The binding site on this carrier domain-containing protein from Chloroflexota poses a mixed chemical problem. Exposed leucine, isoleucine and valine side chains lie among serines and acidic residues, so a partner has to cover a greasy surface while accommodating polar groups that would otherwise bond to water. The starting binder is a helical miniprotein of 72 residues.

Target sequence: MDRTKELTNFVESELAKGRKSNIKPDDDLLSEGIIDSLGILQLVSFIEEKFNIQVDDEDVVLENFQSIASLNNFLSAK

Starting binder: QEDFLEEILKEAAKKIIKEAKEEGGEDVEELLYMPPGDLYYYFSSYFKRLGITSPRILERAFRVIRRIIKEL

Structure prediction before any mutation:
Amino acid sequence: MDRTKELTNFVESELAKGRKSNIKPDDDLLSEGIIDSLGILQLVSFIEEKFNIQVDDEDVVLENFQSIASLNNFLSAK
Amino acid sequence: QEDFLEEILKEAAKKIIKEAKEEGGEDVEELLYMPPGDLYYYFSSYFKRLGITSPRILERAFRVIRRIIKEL
């Protein structure tokens, strides 16, 4: 299932708060300053509530949260 | 390489604690001696306002916050 649109909209509107728009799937969310540590935690809660997917502590790793594409691939494998 | 979530929680906790200290509200030592239930409510309400609601994350963040406060 492709969740790229919903993830991008949440990140742009709630986490980036106007600092970045037109976020591309491969943009590095942390190194480009698009999100911070609180943003990761907000993303986890959003994913669990919106998609009814449980994100385990061991799933919270840089590789999964590096980009919208990485996150979408991780969620698709759940 | 260790626990990315732990690093994320540590950074988030530092932002919250620093803000409280700069506002002159809670003395760090008072937070250290606060009953566990009161300390949990003090910090969890801030996380929940940000949409951070997972009980597992809140529990772990609470332990990280206590550790950081003790080190200050």
């Amino acid at each position: 299932m492709d969740r790229t649109k919903e993830l991008t909209n949440f990140v742009e509107s709630e986490l980036a708060k106007g600092r970045k728009s037109n976020i591309k799937p491969d943009d590095d969310l942390l190194s480009e300053g698009i999100i911070d540590s609180l943003g990761i935690l907000q993303l986890v809660s959003f994913i669990e509530e919106k998609f009814n997917i449980q994100v385990d502590d061991e799933d919270v790793v840089l590789e999964n949260f590096q980009s919208i594409a990485s996150l979408n691939n991780f969620l698709s494998a759940k | 390489q260790e626990d990315f979530l732990e690093e994320i929680l540590k950074e988030a906790a530092k932002k919250i604690i620093k803000e409280a200290k700069e506002e002159g509200g809670e003395d760090v030592e008072e937070l250290l001696y606060m009953p566990p239930g009161d300390l949990y409510y003090y910090f969890s309400s801030y996380f929940k306002r940000l949409g951070i609601t997972s009980p597992r994350i809140l529990e772990r963040a609470f332990r990280v916050i206590r550790r950081i406060i003790k080190e200050l």

Every structure and binding outcome described here comes from computation, not experiment.

In the starting model, binder helix 1 lays Phe4, Leu5, Ile8, Leu9 and Ala12 across the hydrophobic surface. The binder loop after helix 3 meets target Gln42 and Ser45, and helix 4 presents Arg56 and Arg60 to target Asp57. Each step mutates the baseline, meaning the best binder so far.

## Step 1: Lys15 and Leu50

With Lys15→Arg and Leu50→Gly, predicted binding stays about level. Arginine preserves the salt bridge from helix 1 to target Asp36. Glycine in helix 3 gives up packing against target Leu38 but keeps the backbone hydrogen bond to target Gln42, which needs no side chain. The starting design remains the baseline.

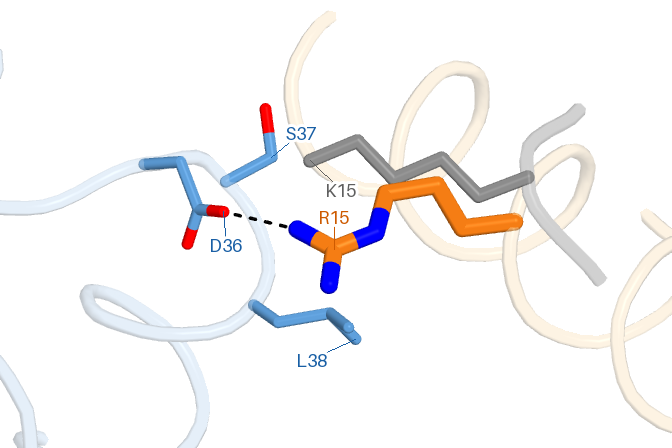
Lys15→Arg beside target Asp36, Ser37 and Leu38, with the old side chain gray, the new one orange and target residues blue. In every panel, a dashed line is a polar contact in that particular model; the text goes by what most predictions agree on, which may be fewer bonds.

## Step 2: Leu9 and Ile57

The Leu9→Ile, Ile57→Val variant is predicted to bind worse. Binder residue 9 still meets target Leu41, but the shorter valine in helix 4 no longer does, and binder Arg56 loses its salt bridge to target Asp57. Poorer coverage of that leucine may contribute. Neither mutation is kept.

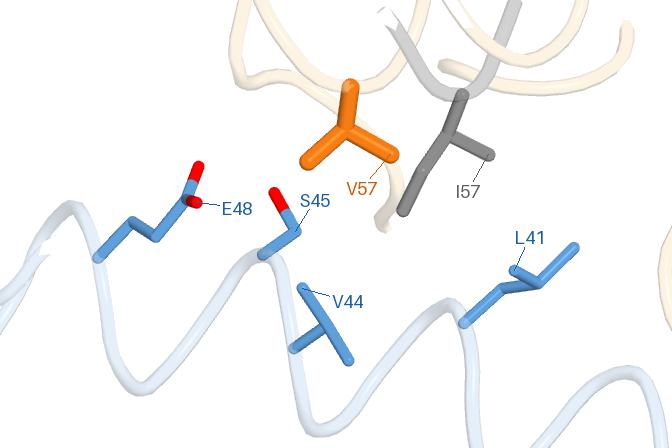
Ile57→Val with target Leu41, Val44, Ser45 and Glu48.

## Step 3: Gly51 and Ile57

The Gly51→Ala, Ile57→Arg variant is expected to bind far less avidly than the baseline. Alanine replaces a backbone hydrogen bond to target Ser45 with packing, while arginine leaves target Leu41 for polar contacts with target Val55 and Asp57. Binder Leu9 also loses that leucine, and binder Lys15 its salt bridge. The new contacts apparently cannot compensate, and the pair is dropped.

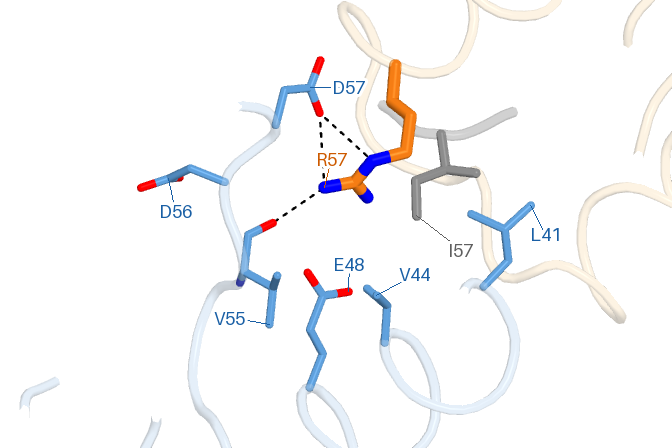
Ile57→Arg with target Leu41, Val55, Asp57 and their neighbours.

## Step 4: Arg56

For Arg56→Asn, computed binding is on par with the baseline. Salt bridges to target Glu48 and Asp57 and a bond to the target Val55 backbone give way to a hydrogen bond with Asp57. Binder Ser54 picks up target Ser45 and Glu48, perhaps offsetting the loss. The baseline retains arginine.

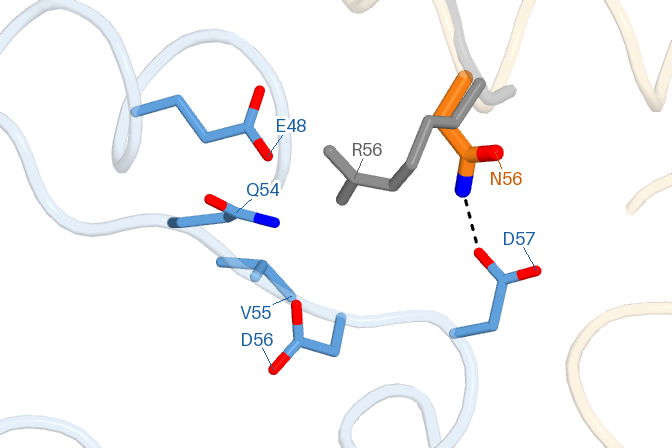
Arg56→Asn near target Glu48, Val55 and Asp57.

## Step 5: Leu9 and Glu11

Judged against the baseline, the Leu9→Met, Glu11→Arg variant has a looser predicted hold. Methionine still rests on target Leu41, and binder residue 11 only grazes target Ser37 in either form. The contacts do not explain the decline, and both mutations are discarded.

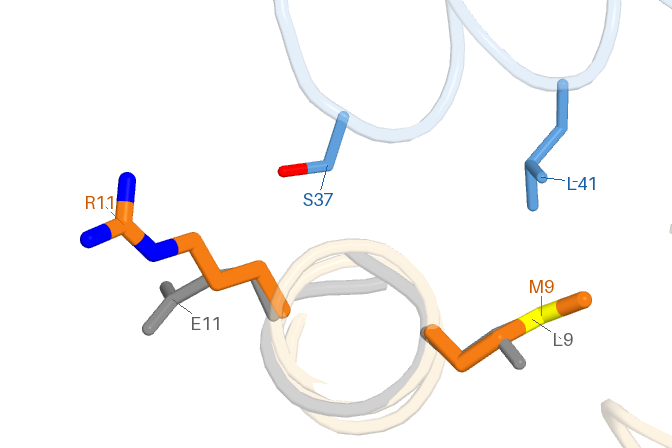
Leu9→Met and Glu11→Arg with target Ser37 and Leu41.

## Step 6: Lys15, Phe47, Thr53 and Arg60

Combining Lys15→Gln, Phe47→Ala, Thr53→Leu and Arg60→Glu gives a loss in predicted affinity. The salt bridge to target Asp36 disappears, as does the faint contact made by binder Phe47, while the backbone bond from residue 53 to target Ser45 survives. Binder Glu60 now places a negative charge beside target Asp57, making repulsion a plausible cause. The baseline stands.

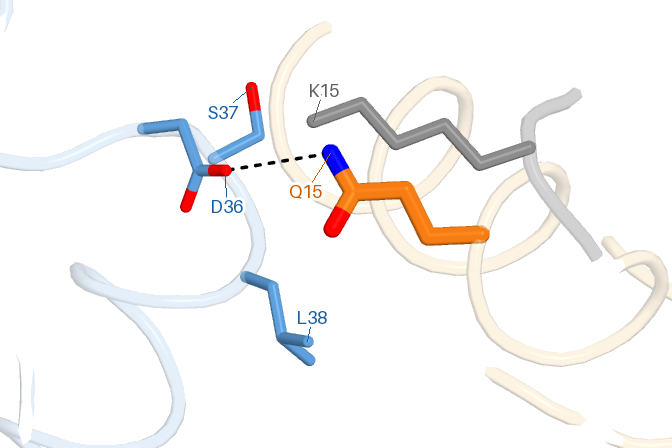
Lys15→Gln with target Asp36, Ser37 and Leu38.

## Step 7: Phe4 and Lys15

With Phe4→Glu and Lys15→Ile, modelled binding changes little. Glutamate surrenders the ring's packing on target Leu30, Val60 and Leu62, but still touches target Val61 and bonds to the Leu62 backbone. Isoleucine packs against target Asp36 in place of the salt bridge. Extra packing by binder Ile8 and Ala12 may balance these losses. Neither mutation is adopted.

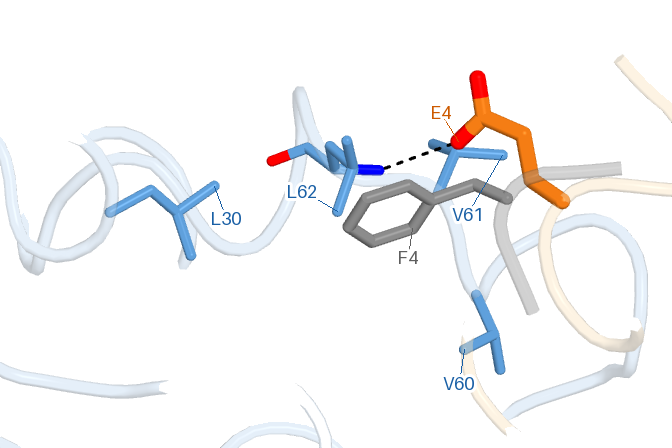
Phe4→Glu with target Leu30, Val60, Val61 and Leu62.

## Step 8: Phe4, Lys15, Ile52 and Arg60

The Phe4→Trp, Lys15→Glu, Ile52→Leu, Arg60→Pro variant is predicted to bind worse. Tryptophan additionally reaches target Ile40 and Phe65, and leucine reaches target Leu38. However, salt bridges from binder residues 15, 56 and 60 to target Asp36, Glu48 and Asp57, respectively, are lost, and proline may strain helix 4. Despite its wider hydrophobic contact, the set is rejected.

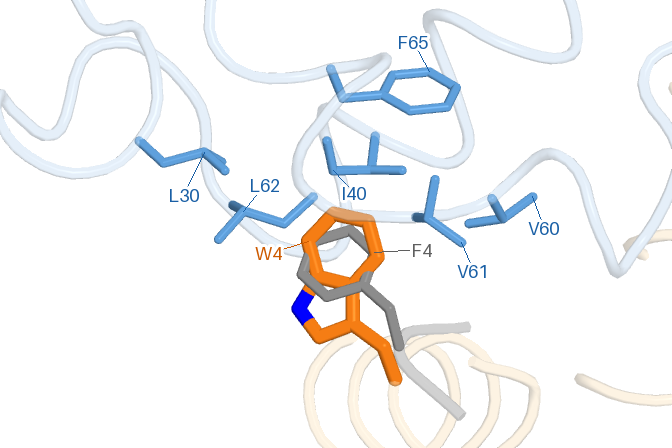
Phe4→Trp with target Leu30, Ile40, Val60, Val61, Leu62 and Phe65.

## Step 9: Arg60

The Arg60→Gln variant is expected to bind more avidly than the baseline. A neutral hydrogen bond replaces the salt bridge to target Asp57, and binder Leu50 gains packing against target Gln42. Because binder Arg56 already pairs with that aspartate, a second arginine one turn away may add more crowding of like charges than attraction. This variant becomes the baseline.

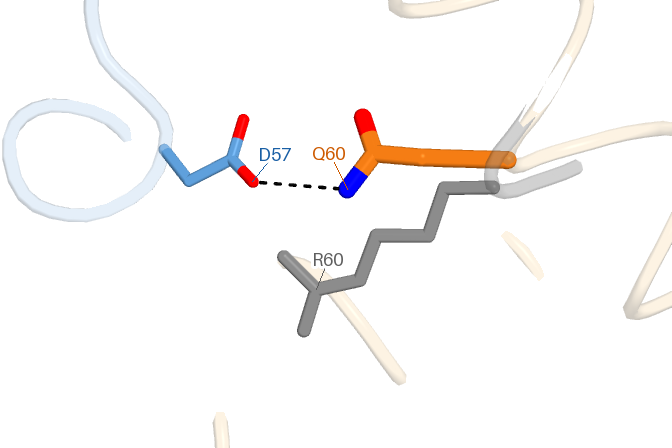
Arg60→Gln beside target Asp57.

## Step 10: Ile8 and Ala12

For Ile8→Gln with Ala12→Trp, computed binding is far weaker than that of the baseline. The original residues cover target Ser37, Leu38, Ile40 and Leu41, whereas the variant cannot be placed reliably on the target. A polar amide and a bulky ring probably suit this close, largely nonpolar fit poorly, though their effects are not separated. Both are dropped.

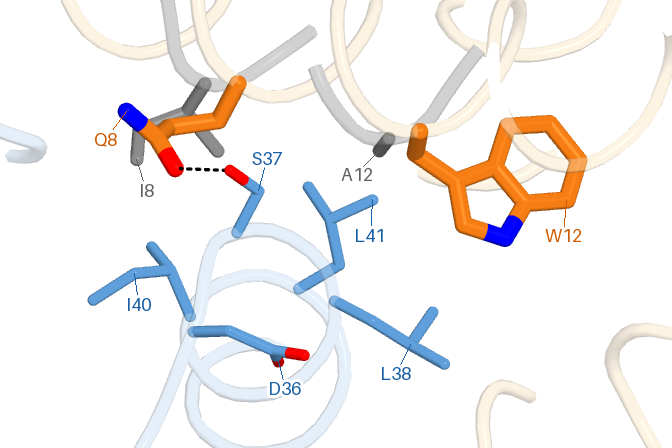
Ile8→Gln and Ala12→Trp with target Ser37, Leu38, Ile40 and Leu41.

## Step 11: Leu5, Ile8, Glu19 and Tyr33

Against the baseline, the Leu5→Phe, Ile8→Val, Glu19→Ile, Tyr33→Gln variant has a firmer predicted hold. Phenylalanine keeps contact with target Asp57 and Val60, and valine with target Ser37, Ile40 and Leu41. Binder Phe4 shifts from target Leu30 to Ile40, suggesting that helix 1 settles a little differently. Binder residues 19 and 33 make no lasting target contact. No single mutation can be credited, and all four enter the baseline.

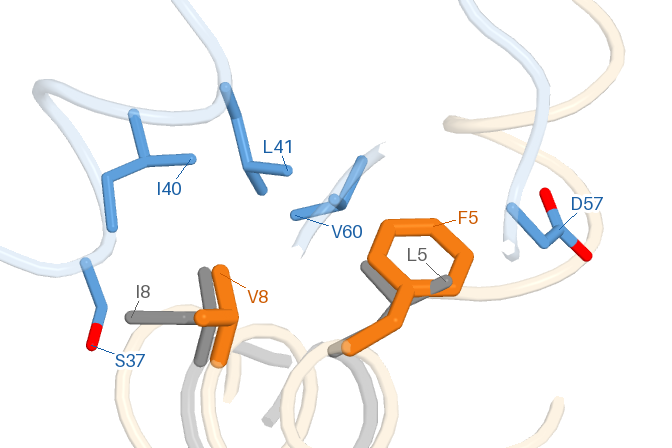
Ile8→Val and Leu5→Phe with target Ser37, Ile40, Leu41, Asp57 and Val60.

## Step 12: Phe4, Glu11, Arg56 and Ile57

Together, Phe4→Trp, Glu11→Arg, Arg56→Lys and Ile57→Met bring a large loss in predicted affinity. No dependable bound arrangement emerges, so the new contacts are unknown. In the baseline, binder Phe4 covers the patch around target Val60 and binder Ile57 covers target Leu41 and Val44, and disturbing both may be costly. None of the four is kept.

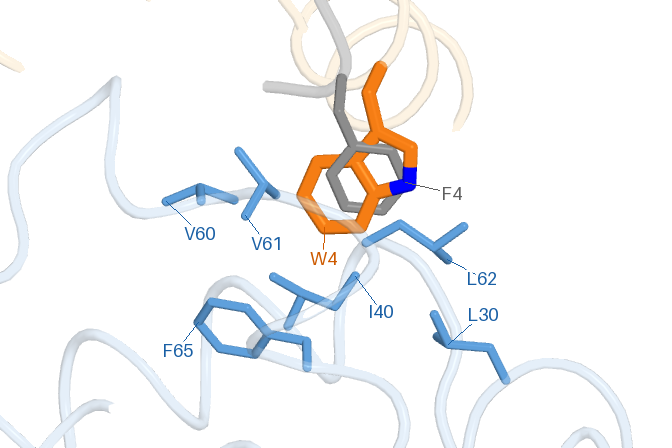
Phe4→Trp, with the variant laid onto the earlier design's pose, near target Ile40, Val60, Leu62 and Phe65.

## Step 13: Phe4, Glu7, Lys15 and Arg56

With Phe4→Lys, Glu7→Ser, Lys15→Met and Arg56→Tyr, predicted binding goes down. Of the ring's partners, lysine retains only target Val61, and serine makes no stable contact. Methionine and tyrosine still meet target Asp36 and Asp57, respectively, but without charge pairing, and binder Gln60 loses its hydrogen bond. These losses may add up, and the baseline is unchanged.

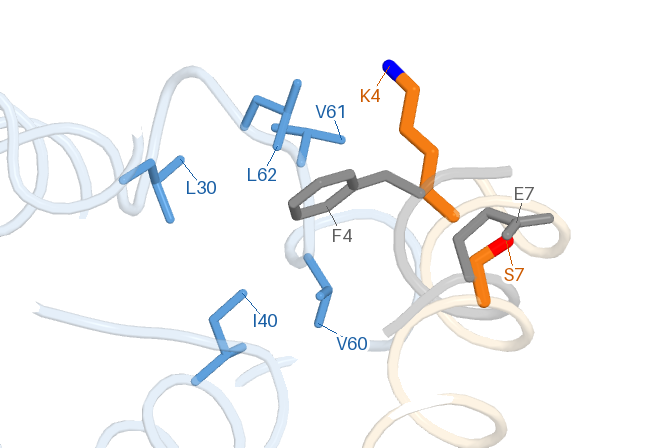
Phe4→Lys and Glu7→Ser with target Leu30, Ile40, Val60, Val61 and Leu62.

## Step 14: Gln60

The Gln60→Ala variant is predicted to bind about as well as the baseline. The hydrogen bond to target Asp57 vanishes at little apparent cost, suggesting that step 9 owes more to removing arginine than to adding this bond. Glutamine stays.

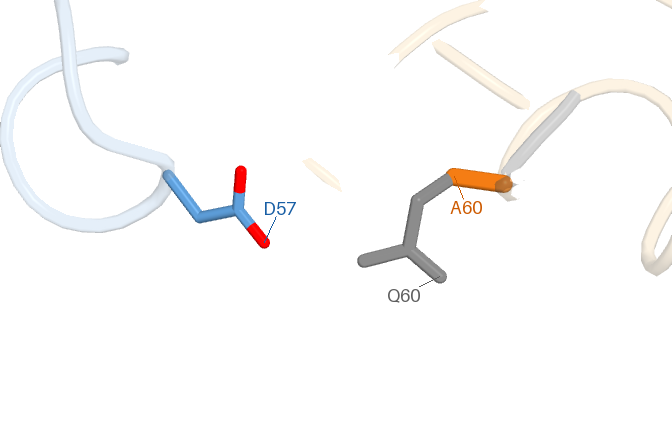
Gln60→Ala beside target Asp57.

## Step 15: Phe4, Glu7, Leu9 and Glu11

The Phe4→Glu, Glu7→Leu, Leu9→Phe, Glu11→Asp variant is expected to bind less avidly. Binder Glu4 touches only target Val61, without the backbone bond seen in step 7, and binder Leu7 has no stable partner. Binder Phe9 packs against target Leu41 as binder Val8 loses it. Binder Asp11 gains a hydrogen bond to target Ser37, but Gln60 loses its own. Reduced hydrophobic packing may be responsible, and the set is discarded.

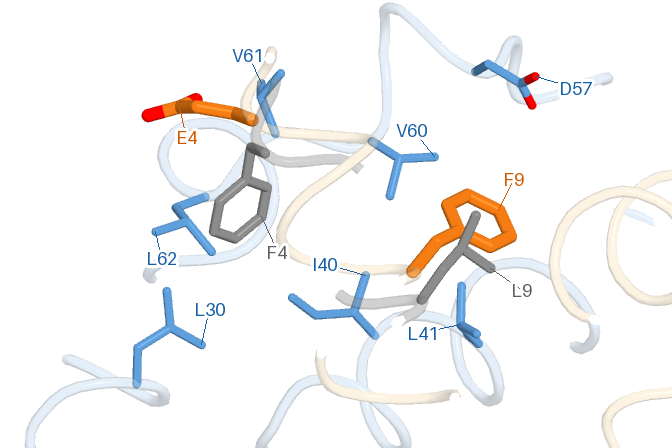
Phe4→Glu and Leu9→Phe with target Ile40, Leu41, Val60, Val61 and Leu62.

## Step 16: Lys15 and Ser44

For Lys15→Gln with Ser44→Thr, computed binding roughly matches the baseline. Glutamine loses the salt bridge to target Asp36 but still lies against target Leu38, and binder residue 44 has no regular target contact. The bridge therefore seems dispensable and unlikely to explain step 6 alone. Neither mutation is carried forward.

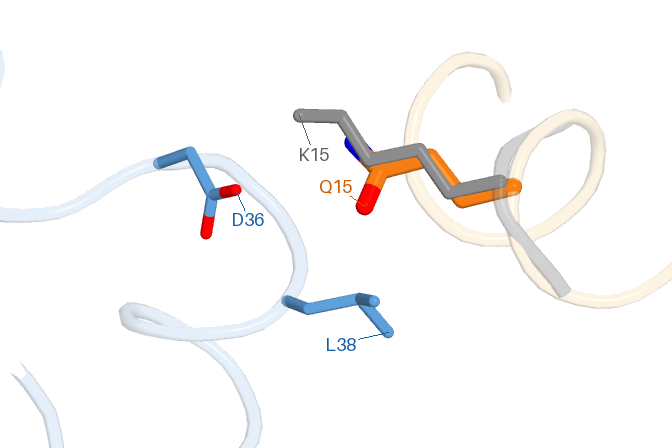
Lys15→Gln with target Asp36 and Leu38.

## Step 17: Phe5 and Ser54

The modelled hold of the Phe5→Leu, Ser54→Asn variant is neither clearly firmer nor looser than the baseline's. Leucine covers target Asp57 and Val60 as the ring does, and asparagine in the loop bonds to target Glu48. Unless the effects cancel, binder position 5 need not be aromatic. The baseline is retained.

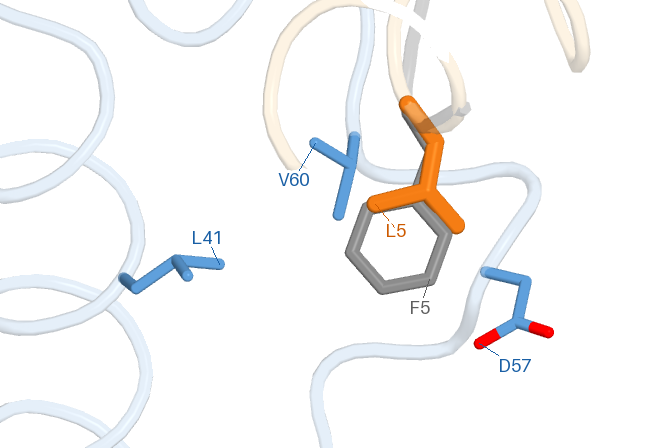
Phe5→Leu with target Leu41, Asp57 and Val60.

## Step 18: Gln1 and Glu22

Pairing Gln1→Ser with Glu22→Lys yields a gain in predicted affinity. Neither original residue engages the target steadily. Serine merely brushes target Val60 and Val61, and lysine in helix 1 stays clear, so direct contacts do not explain the gain. A more positive binder charge may suit this acidic target. Both mutations join the baseline.

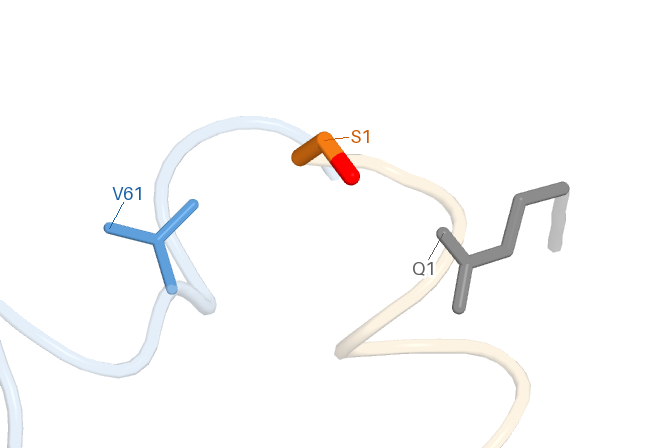
Gln1→Ser near target Val61, with the old binder laid onto the new pose.

## The resulting design

The step 18 variant is the best overall. It carries Gln1→Ser, Leu5→Phe, Ile8→Val, Glu19→Ile, Glu22→Lys, Tyr33→Gln and Arg60→Gln, and is predicted to bind far better than the start, with a confidently modelled interface.

Final binder: SEDFFEEVLKEAAKKIIKIAKKEGGEDVEELLQMPPGDLYYYFSSYFKRLGITSPRILEQAFRVIRRIIKEL

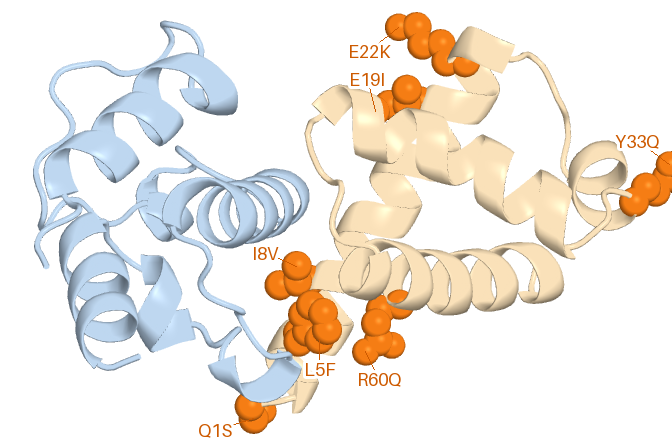
The final complex, with the target pale blue, the binder pale orange and side chains that differ from the start as orange spheres.

## What the target favors

The predictions favor a nonpolar binder face, built from Phe4, Phe5, Val8, Leu9, Ala12, Ile16, Leu50, Ile52 and Ile57, over target Leu38, Ile40, Leu41, Val44 and Val60 through Leu62. On the binder, they support phenylalanine or leucine at position 5, valine or isoleucine at 8, and a small residue at 12. Leu9 and Ile57 are best preserved, since every variant altering either fares worse, although neither is changed alone. Phenylalanine is the safest choice at 4, with glutamate tolerated in one combination.

At the polar rim, the models retain backbone hydrogen bonds from binder residues 50 and 53 to target Gln42 and Ser45. Individual salt bridges appear less important: binder positions 15 and 56 accept neutral residues that maintain contact, and position 60 favors glutamine or alanine. The predictions argue against an acid or proline at binder position 60, polarity at 8 combined with bulk at 12, and giving up hydrophobic coverage and several rim contacts at once.